# Fitting a nanobody to a helical surface of a histidine kinase

How does a binder grip a surface made largely of short and nonpolar side chains? This site, on a histidine kinase from Actinomycetota, mixes helical alanines, leucines and valines with some polar and charged residues. A nanobody must cover it while paying for any water it strips from polar groups.

Target sequence, possibly a single domain: MHDLSLYLLDILENSVRAGATVIATSIVVERADDALTITVEDDGPGLPVEPEQALDPFFTTKGHKKTGLGLSLFRQAAEAAGGGLEVGRSDELGGVRVSARMSIVNVDRPPLGDIAASLATMVVTNPAIEFRVRVCDGGDRVSLRGPDVARHLAEIVAFQDSLA

Starting nanobody: QVQLVESGGGLVQAGGSLRLSCAASRSSFKVIIMGWYRQAPGKQRELVADIALGGGTYYADSVKGRFTIARDNAKNTAYLQMNSLKPEDTAVYYCNAIVLDDEPERLWGQGTQVTVSS

This is the structural model for those sequences.
């Protein structure tokens, strides 16, 4: 079973495979609105297909790998948790934007999981990519870029522990 | 299953030094990050230092300049050299690692007591 940290890992891997050189992740907690929002944006070429096709669980652009299925599964998880998932163009970076919103307290929301481990893995295994991470819970708690993400995982761990 | 094997620690007078060691028990997994957290009585566990596979390091402000972390990738082992120890460094020190097989996994050691007497 996927937790949110593994869904995030899948989305980040899509951006890497698309050839992105900048990948931005934001995790926003709005407790007054009962909302958890996870957004990934990249500077890659954008979606090769329409958003509706990218979210189709039976659509594939590749043969023998589980490429692209993470979006449709993440959408189903977000919808089960009282929200949804949007895919489009990143206004800021020019590539893909994926944004999932869900209810914090919904019993069907997947566990957050180890976000720091997912981010660390991507940063350490892709040193040529500039990762940006922003975490907000009532205000900015963590904003990290490039090498700082790998050096300052403690702040991401503290955030995920506070939300658990 | 990867396990963390810790060594080092003990009792030392203020101003002294200790060296902690932590080894991942198998070499078949990629060890992404290795480091130490510490927890003093009545306090939350805090990250002390860690080191990434590519060599990037992090140090808590309270230990910068006194502690040095290093790793030996061939042995999947990290070392924490703790110099100029202070009574406030007294805590249980837990080795922590993020390892990657198919998916990332966080591992914790059993903990090692460090006691710095004044």
């Amino acid at each position: 079973m996927h937790d949110l940290s593994l869904y995030l890992l899948d989305i980040l891997e899509n951006s890497v495979r698309a050839g992105a050189t900048v990948i931005a992740t934001s995790i926003v907690v709005e407790r007054a609105d009962d909302a958890l929002t996870i957004t990934v944006e990249d500077d890659g070429p954008g979606l090769p297909v329409e958003p509706e096709q990218a979210l189709d669980p039976f659509f594939t652009t590749k043969g023998h790998k589980k490429t692209g299925l993470g979006l449709s599964l993440f959408r189903q998880a977000a919808e089960a948790a009282g929200g949804g998932l949007e895919v489009g163009r990143s206004d800021e970076l020019g590539g893909v934007r994926v944004s999932a919103r869900m209810s914090i307290v919904n019993v069907d929301r997947p566990p957050l999981g180890d976000i720091a481990a997912s981010l660390a893995t991507m940063v350490v295994t892709n040193p040529a990519i500039e990762f940006r991470v922003r975490v907000c819970d009532g205000g900015d708690r963590v904003s990290l870029r490039g090498p700082d993400v790998a050096r300052h995982l403690a702040e991401i761990v503290a955030f995920q522990d506070s939300l658990a | 299953q990867v396990q963390l094997v810790e060594s080092g620690g003990g009792l030392v007078q203020a101003g002294g030094s200790l060296r902690l060691s932590c080894a991942a028990s198998r070499s078949s997994f990629k060890v992404i990050i290795m480091g130490w957290y510490r927890q003093a009585p009545g306090k939350q566990r805090e990250l002390v230092a860690d080191i990434a596979l590519g060599g990037g390091t992090y140090y808590a402000d309270s230990v910068k300049g006194r502690f040095t972390i290093a790793r030996d990738n061939a042995k999947n082992t990290a070392y924490l050299q703790m110099n100029s120890l202070k009574p406030e460094d007294t805590a249980v020190y837990y080795c922590n690692a993020i390892v990657l097989d198919d998916e990332p996994e966080r591992l914790w050691g059993q903990g090692t007591q460090v006691t710095v007497s004044s």

All structures and binding outcomes here are computational predictions, and none has been measured. Numbering runs sequentially along each chain, without an antibody scheme, and residues belong to the nanobody unless marked as the target's.

At the start, Ile32 in CDR1 and Leu53 in CDR2 meet target Val124, while Tyr58 lies against target Arg151 and Ala154. CDR3 reaches target Leu6, Leu9, Ala117 and Thr121, and its Arg106 forms a salt bridge with target Asp114. This design is the first running best.

## 1. Thr57Tyr and Tyr58Asp

These neighbouring CDR2 edits are predicted to diminish binding sharply. Thr57 originally grazes target Arg151, beside the broader contact made by Tyr58. Aspartate might seem a natural partner for arginine, but it gives up the ring's flat surface. The mutant cannot be placed reliably, so this explanation is tentative.

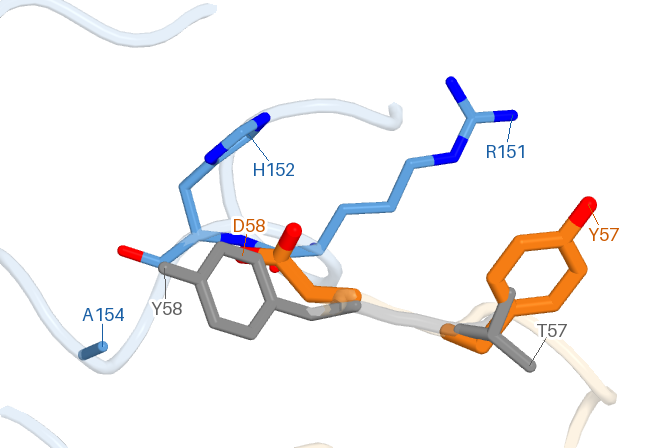
Tyr58Asp and Thr57Tyr are laid onto the earlier pose, with old side chains gray, new ones orange, and target Arg151, His152 and Ala154 blue. Dashes in these pictures mark polar contacts in a single prediction; the text counts only contacts that most of the models share.

## 2. Leu53Val and Pro104Ile

This pair is also predicted to diminish binding greatly. Valine shortens the CDR2 side chain that reaches target Val124. Isoleucine replaces a ring that rests on target Leu9 and Ala117 and may stiffen CDR3. Either loss could matter, and no dependable complex emerges to show the new contacts.

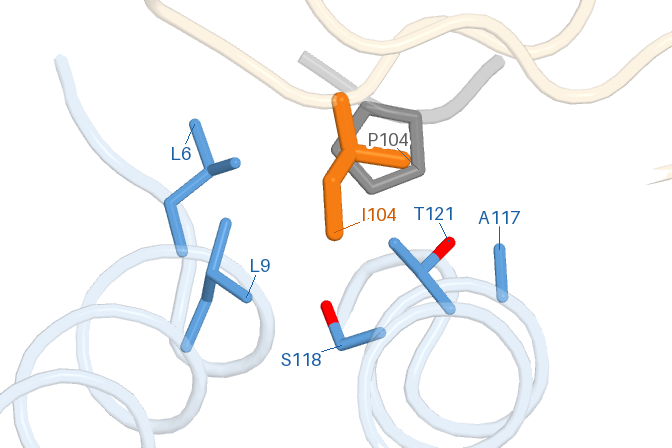
Pro104Ile is shown with target Leu6, Leu9, Ala117 and Thr121.

## 3. Ile33Arg, Leu53Tyr, Thr57Ser and Arg106His

Predicted binding stays about level with these edits across all three loops, but the nanobody sits differently. Ile33 lightly touches target Ala120, Val124 and Leu153, whereas Arg33 hydrogen-bonds to the backbone of target Asp43, Gly44, Leu93 and Gly94, near the like charge of target Arg89.

His106 trades the salt bridge for a hydrogen bond to the backbone of target Asp91, while Tyr53 and Ser57 make no lasting contact. The new interactions may simply offset those lost, and the edits are not kept.

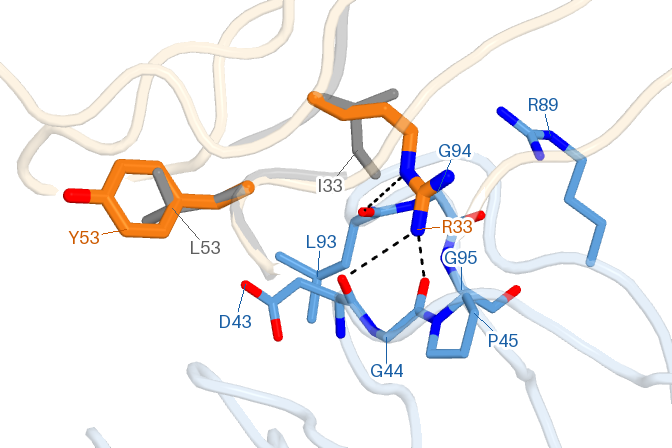
Ile33Arg and Leu53Tyr appear with target Asp43, Gly44, Arg89 and Gly94, the old binder laid onto the new pose.

## 4. Ile32Leu, Tyr58Asp, Ile98Val and Arg106Gly

Together, these edits are predicted to diminish binding severely. They reshape the CDR1 contact with target Ala120 and Val124, shorten a CDR3 side chain on target Ala117, and remove both the Tyr58 ring and the salt bridge. With no trustworthy placement, no single cause can be picked out.

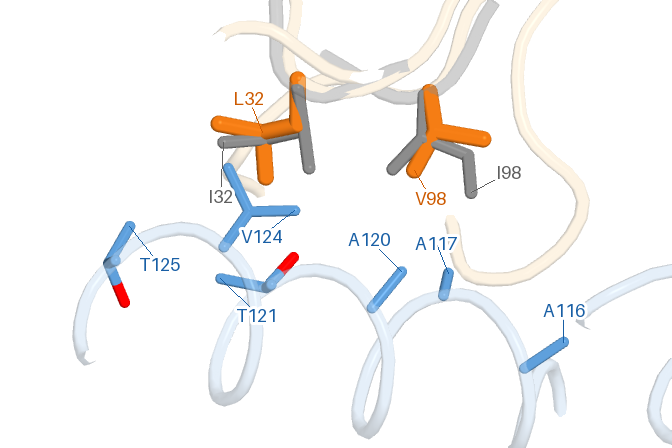
Ile32Leu and Ile98Val are overlaid on the earlier pose near target Ala117, Ala120 and Val124.

## 5. Phe29Ser and Ile33Lys

Predicted binding diminishes steeply with this CDR1 pair, and the mutant's position is uncertain. Phe29 has no persistent target contact, though it may support its loop. Lysine at 33 would bring charge beside nonpolar target Ala120, Val124 and Leu153. That is plausibly costly, since arginine here was tolerated only in a different pose.

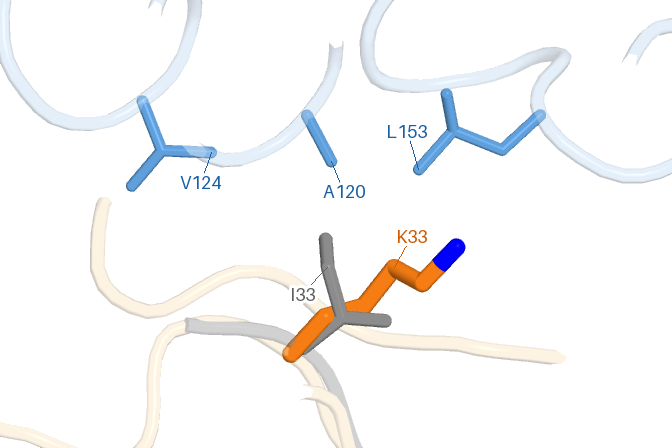
Ile33Lys is set on the earlier pose beside target Ala120, Val124 and Leu153.

## 6. Glu103Val and Glu105Val

Replacing both CDR3 glutamates with valine is predicted to boost binding. Val103 lies against target Leu6, as Glu103 did, and a nonpolar side chain probably suits that leucine better. Position 105 makes no lasting contact before or after, but could act through loop shape or overall charge. Both edits are carried forward in the new running best.

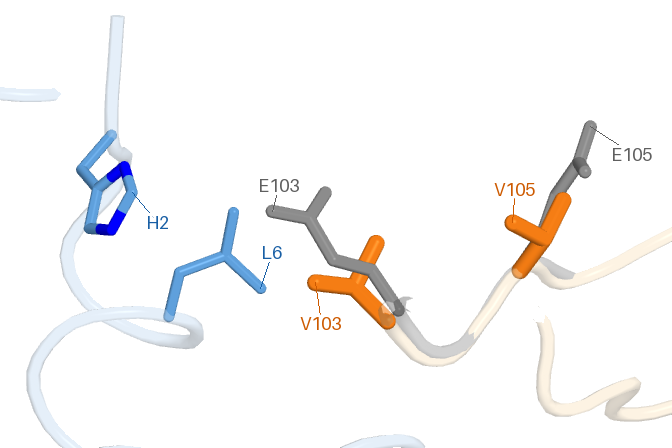
Glu103Val and Glu105Val are shown with target His2 and Leu6.

## 7. Asp50Glu and Arg106Leu

Against the new running best, this mutant is predicted to diminish binding greatly. In CDR2, Glu50 just reaches target Ala150 and Arg151, which Asp50 does not. Leu106 has a backbone hydrogen bond to target Asp114 in place of the salt bridge. Elsewhere, Pro104 gains target Ser118 and Leu100 loses target Thr121. The small gains apparently fail to repay the lost charge pair.

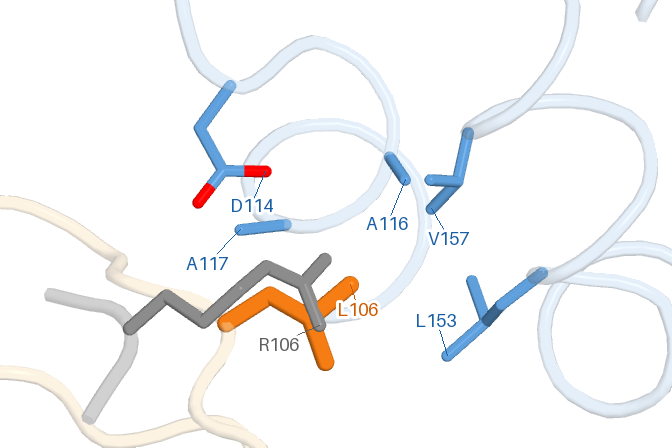
Arg106Leu appears with target Asp114, Ala117, Leu153 and Val157.

## 8. Ile33Leu, Thr57Met, Tyr58Asp and Ile98Leu

These edits are predicted to diminish binding heavily. Leu33 keeps only a faint touch on target Ala120, and Met57 loses threonine's slight contact with target Arg151. Asp58 still meets that arginine, and Leu98 still meets target Ala117. Such modest shifts do not readily explain the drop, although the missing aromatic ring is again a suspect.

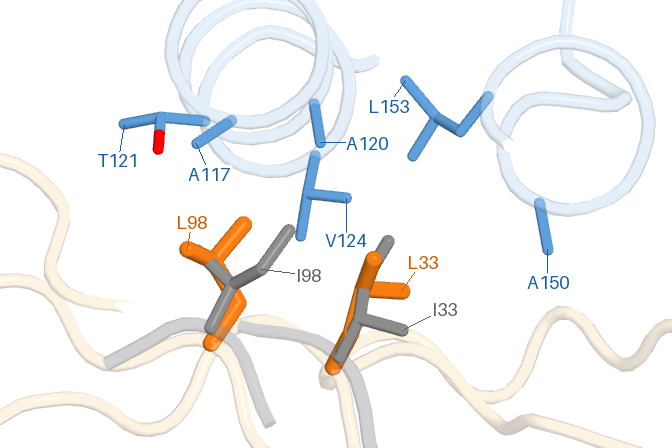
Ile98Leu and Ile33Leu are drawn with target Ala117, Ala120, Val124 and Leu153.

## 9. Leu53Asn, Leu100Asp, Pro104Phe and Arg106Tyr

Predicted binding is much diminished by this set, and no reliable arrangement emerges. Polar groups replace leucines near target Val124 and Thr121, and tyrosine cannot keep the salt bridge to target Asp114. Phenylalanine may also be too bulky where Pro104 now fits against target Leu9, Ala117 and Thr121.

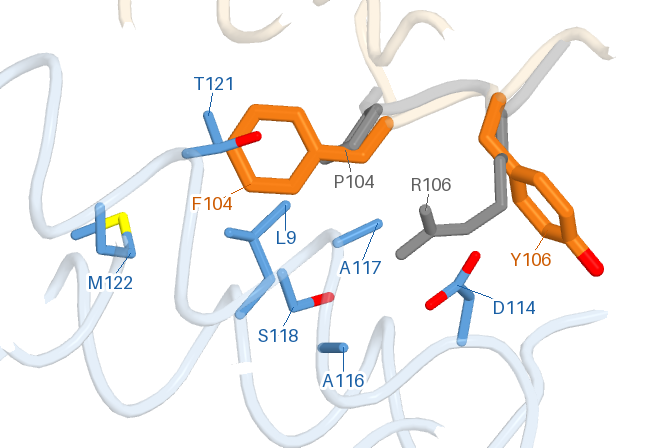
Pro104Phe and Arg106Tyr are overlaid on the earlier pose near target Leu9, Asp114, Ala117 and Thr121.

## 10. Lys30Arg, Ile33Lys, Val99Ala and Asp101Gly

This mutant is predicted to diminish binding sharply, and its placement is unresolved. Of the replaced residues, only Ile33 touches the target, lightly, at target Ala120, Val124 and Ala150. Lysine again seems ill suited to that nonpolar patch, though alanine and glycine could also loosen CDR3.

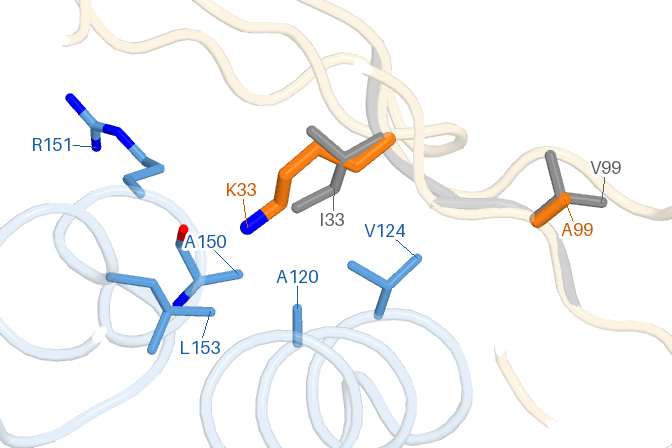
Ile33Lys and Val99Ala are laid onto the earlier pose with target Ala120, Val124, Ala150 and Leu153.

## 11. Ile32Met and Tyr58Gly

The two edits are predicted to diminish binding, and the pose changes. Ile32 contacts target Thr121 and Val124 in the running best, whereas Met32 meets target Ala117 and Thr121. Gly58 leaves target Arg151 and only brushes target Arg17. The original side chains may help fix the nanobody's orientation.

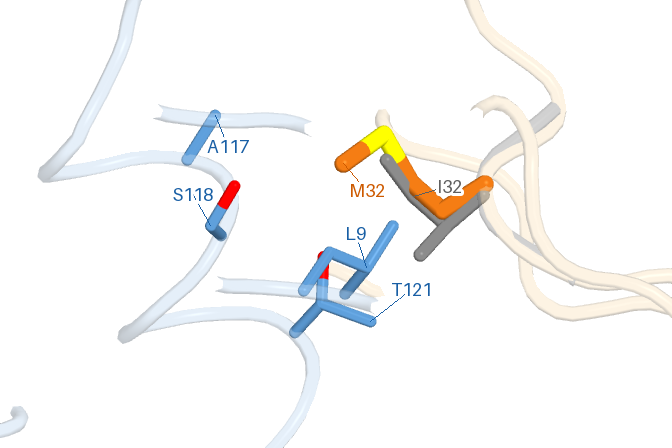
Ile32Met appears with target Leu9, Ala117 and Thr121, the old binder laid onto the new pose.

## 12. Leu53Val and Tyr58Ser

Shrinking these CDR2 side chains is predicted to diminish binding. Position 53 still skims target Val124, and position 58 still lies against target Arg151. The unchanged partners offer no explanation, but serine presumably covers less of the arginine than tyrosine does.

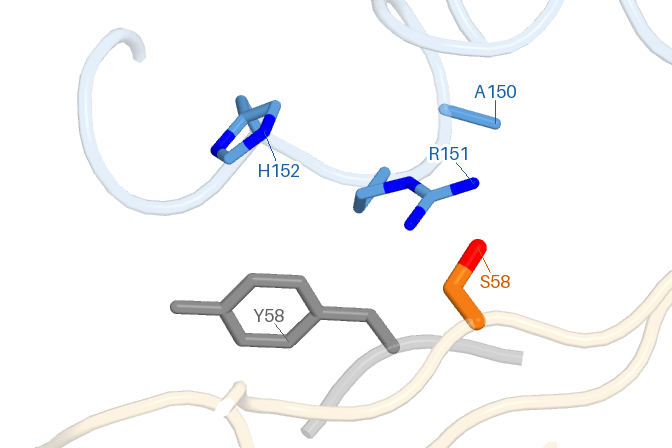
Tyr58Ser is shown with target Ala150, Arg151 and His152.

## 13. Thr57Trp and Pro104Arg

With this pair, predicted binding diminishes drastically and the complex is ill defined. Tryptophan adds bulk where Thr57 only grazes target Arg151. Arginine puts a long, charged chain into proline's place against target Leu9, Ala117 and Thr121. As with isoleucine and phenylalanine, the result suggests a need for the compact ring, though no mutant changes it alone.

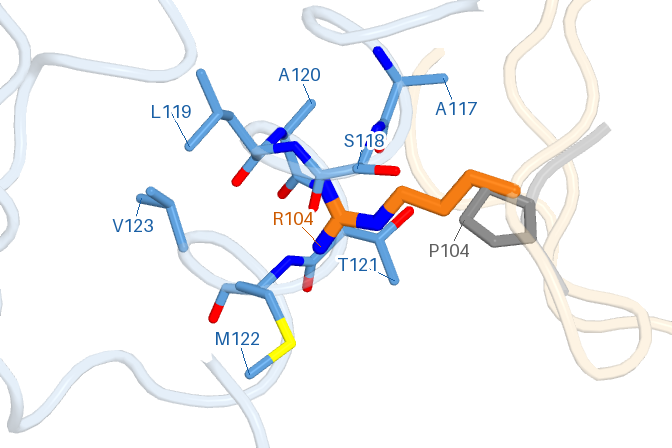
Pro104Arg is set on the earlier pose near target Ala117, Ser118 and Thr121.

## 14. Ile33Leu, Asp50Glu, Asn96Leu and Arg106Leu

This combination is predicted to boost binding greatly and becomes the running best. In CDR3, Leu96 meets target Leu153, where Asn96 had no stable contact. Leu106 exchanges the salt bridge for a backbone hydrogen bond to target Asp114, and now also nestles against target Ala117, Leu153 and Val157.

Leu33 lightly touches target Val124, Ala150 and Leu153, and Glu50 grazes target Ala150 and Arg151. In the framework, Tyr37 gains a hydrogen bond to the backbone of target Leu153 and contact with target Ala154, while Leu47 reaches target Arg151. Leu100 loses target Thr121.

Mutant 7 fared poorly with Asp50Glu and Arg106Leu alone, so the reversal depends on adding Ile33Leu, Asn96Leu or both. Leu96 plausibly completes a hydrophobic cluster around target Leu153 that makes the salt bridge dispensable.

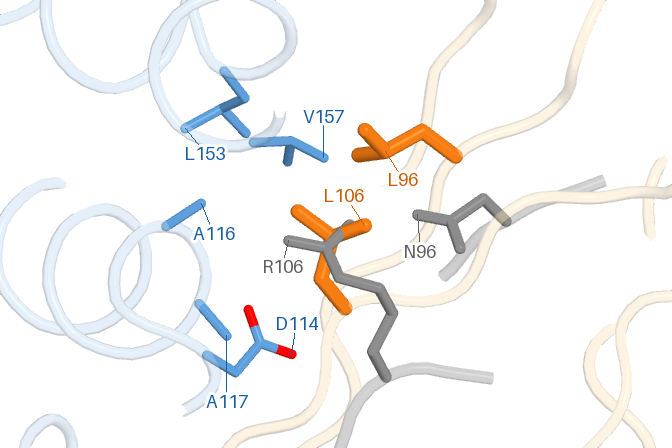
Arg106Leu and Asn96Leu are drawn with target Asp114, Ala117, Leu153 and Val157.

## 15. Gly54Asn and Leu100Tyr

These CDR2 and CDR3 edits leave predicted binding essentially unchanged. Neither position holds a target contact before or after, which probably explains the tolerance, although Pro104 loses contact with target Thr121. The edits are not kept.

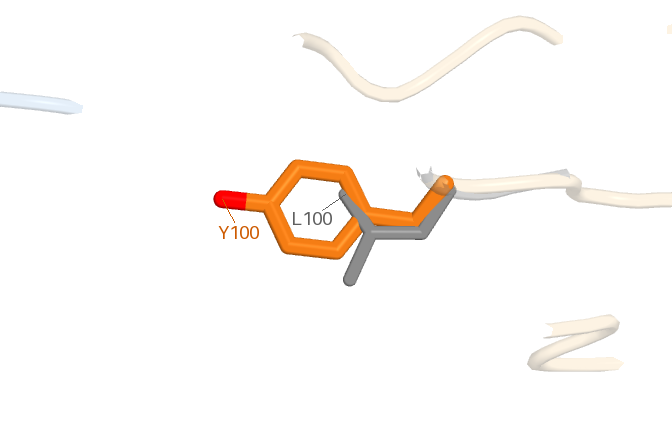
Leu100Tyr is shown, with no target residue close enough to draw.

## What this target wants

The best design overall is mutant 14, carrying Ile33Leu, Asp50Glu, Asn96Leu, Glu103Val, Glu105Val and Arg106Leu. Its interface is modelled with confidence, and its predicted binding is far better than the starting nanobody's.

Final sequence: QVQLVESGGGLVQAGGSLRLSCAASRSSFKVILMGWYRQAPGKQRELVAEIALGGGTYYADSVKGRFTIARDNAKNTAYLQMNSLKPEDTAVYYCLAIVLDDVPVLLWGQGTQVTVSS

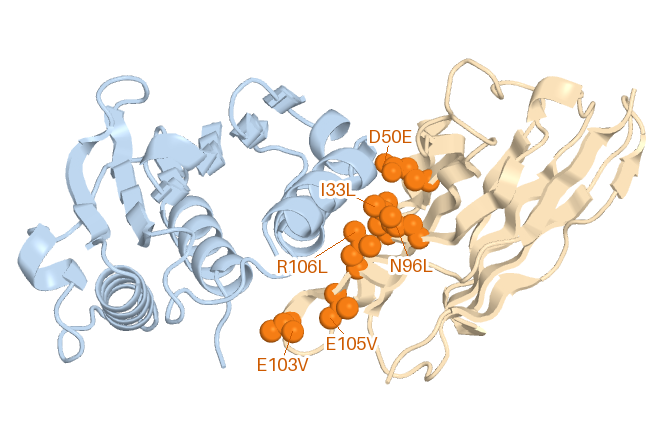
The final complex shows the target in pale blue, the nanobody in pale orange and side chains that differ from the start as orange spheres.

The predictions favor a nonpolar CDR3 face. Leu96 and Leu106 gather around target Leu153, Ile98 covers target Ala117 and Ala120, and Val103 meets target Leu6. Compact Pro104 fits against target Leu9, Ala117 and Thr121. Around this core, they favor aliphatic Ile32 on target Val124, with Leu47 and aromatic Tyr58 against target Arg151. Hydrogen bonds from Tyr37 and the Leu106 backbone supply polar anchors.

They disfavor lysine at 33, small or acidic replacements for Tyr58, larger residues in place of Pro104, and removal of the Arg106 salt bridge without compensating contacts. Because every mutant combines edits, these preferences are inferences, and they apply best to neighbouring side chains considered together.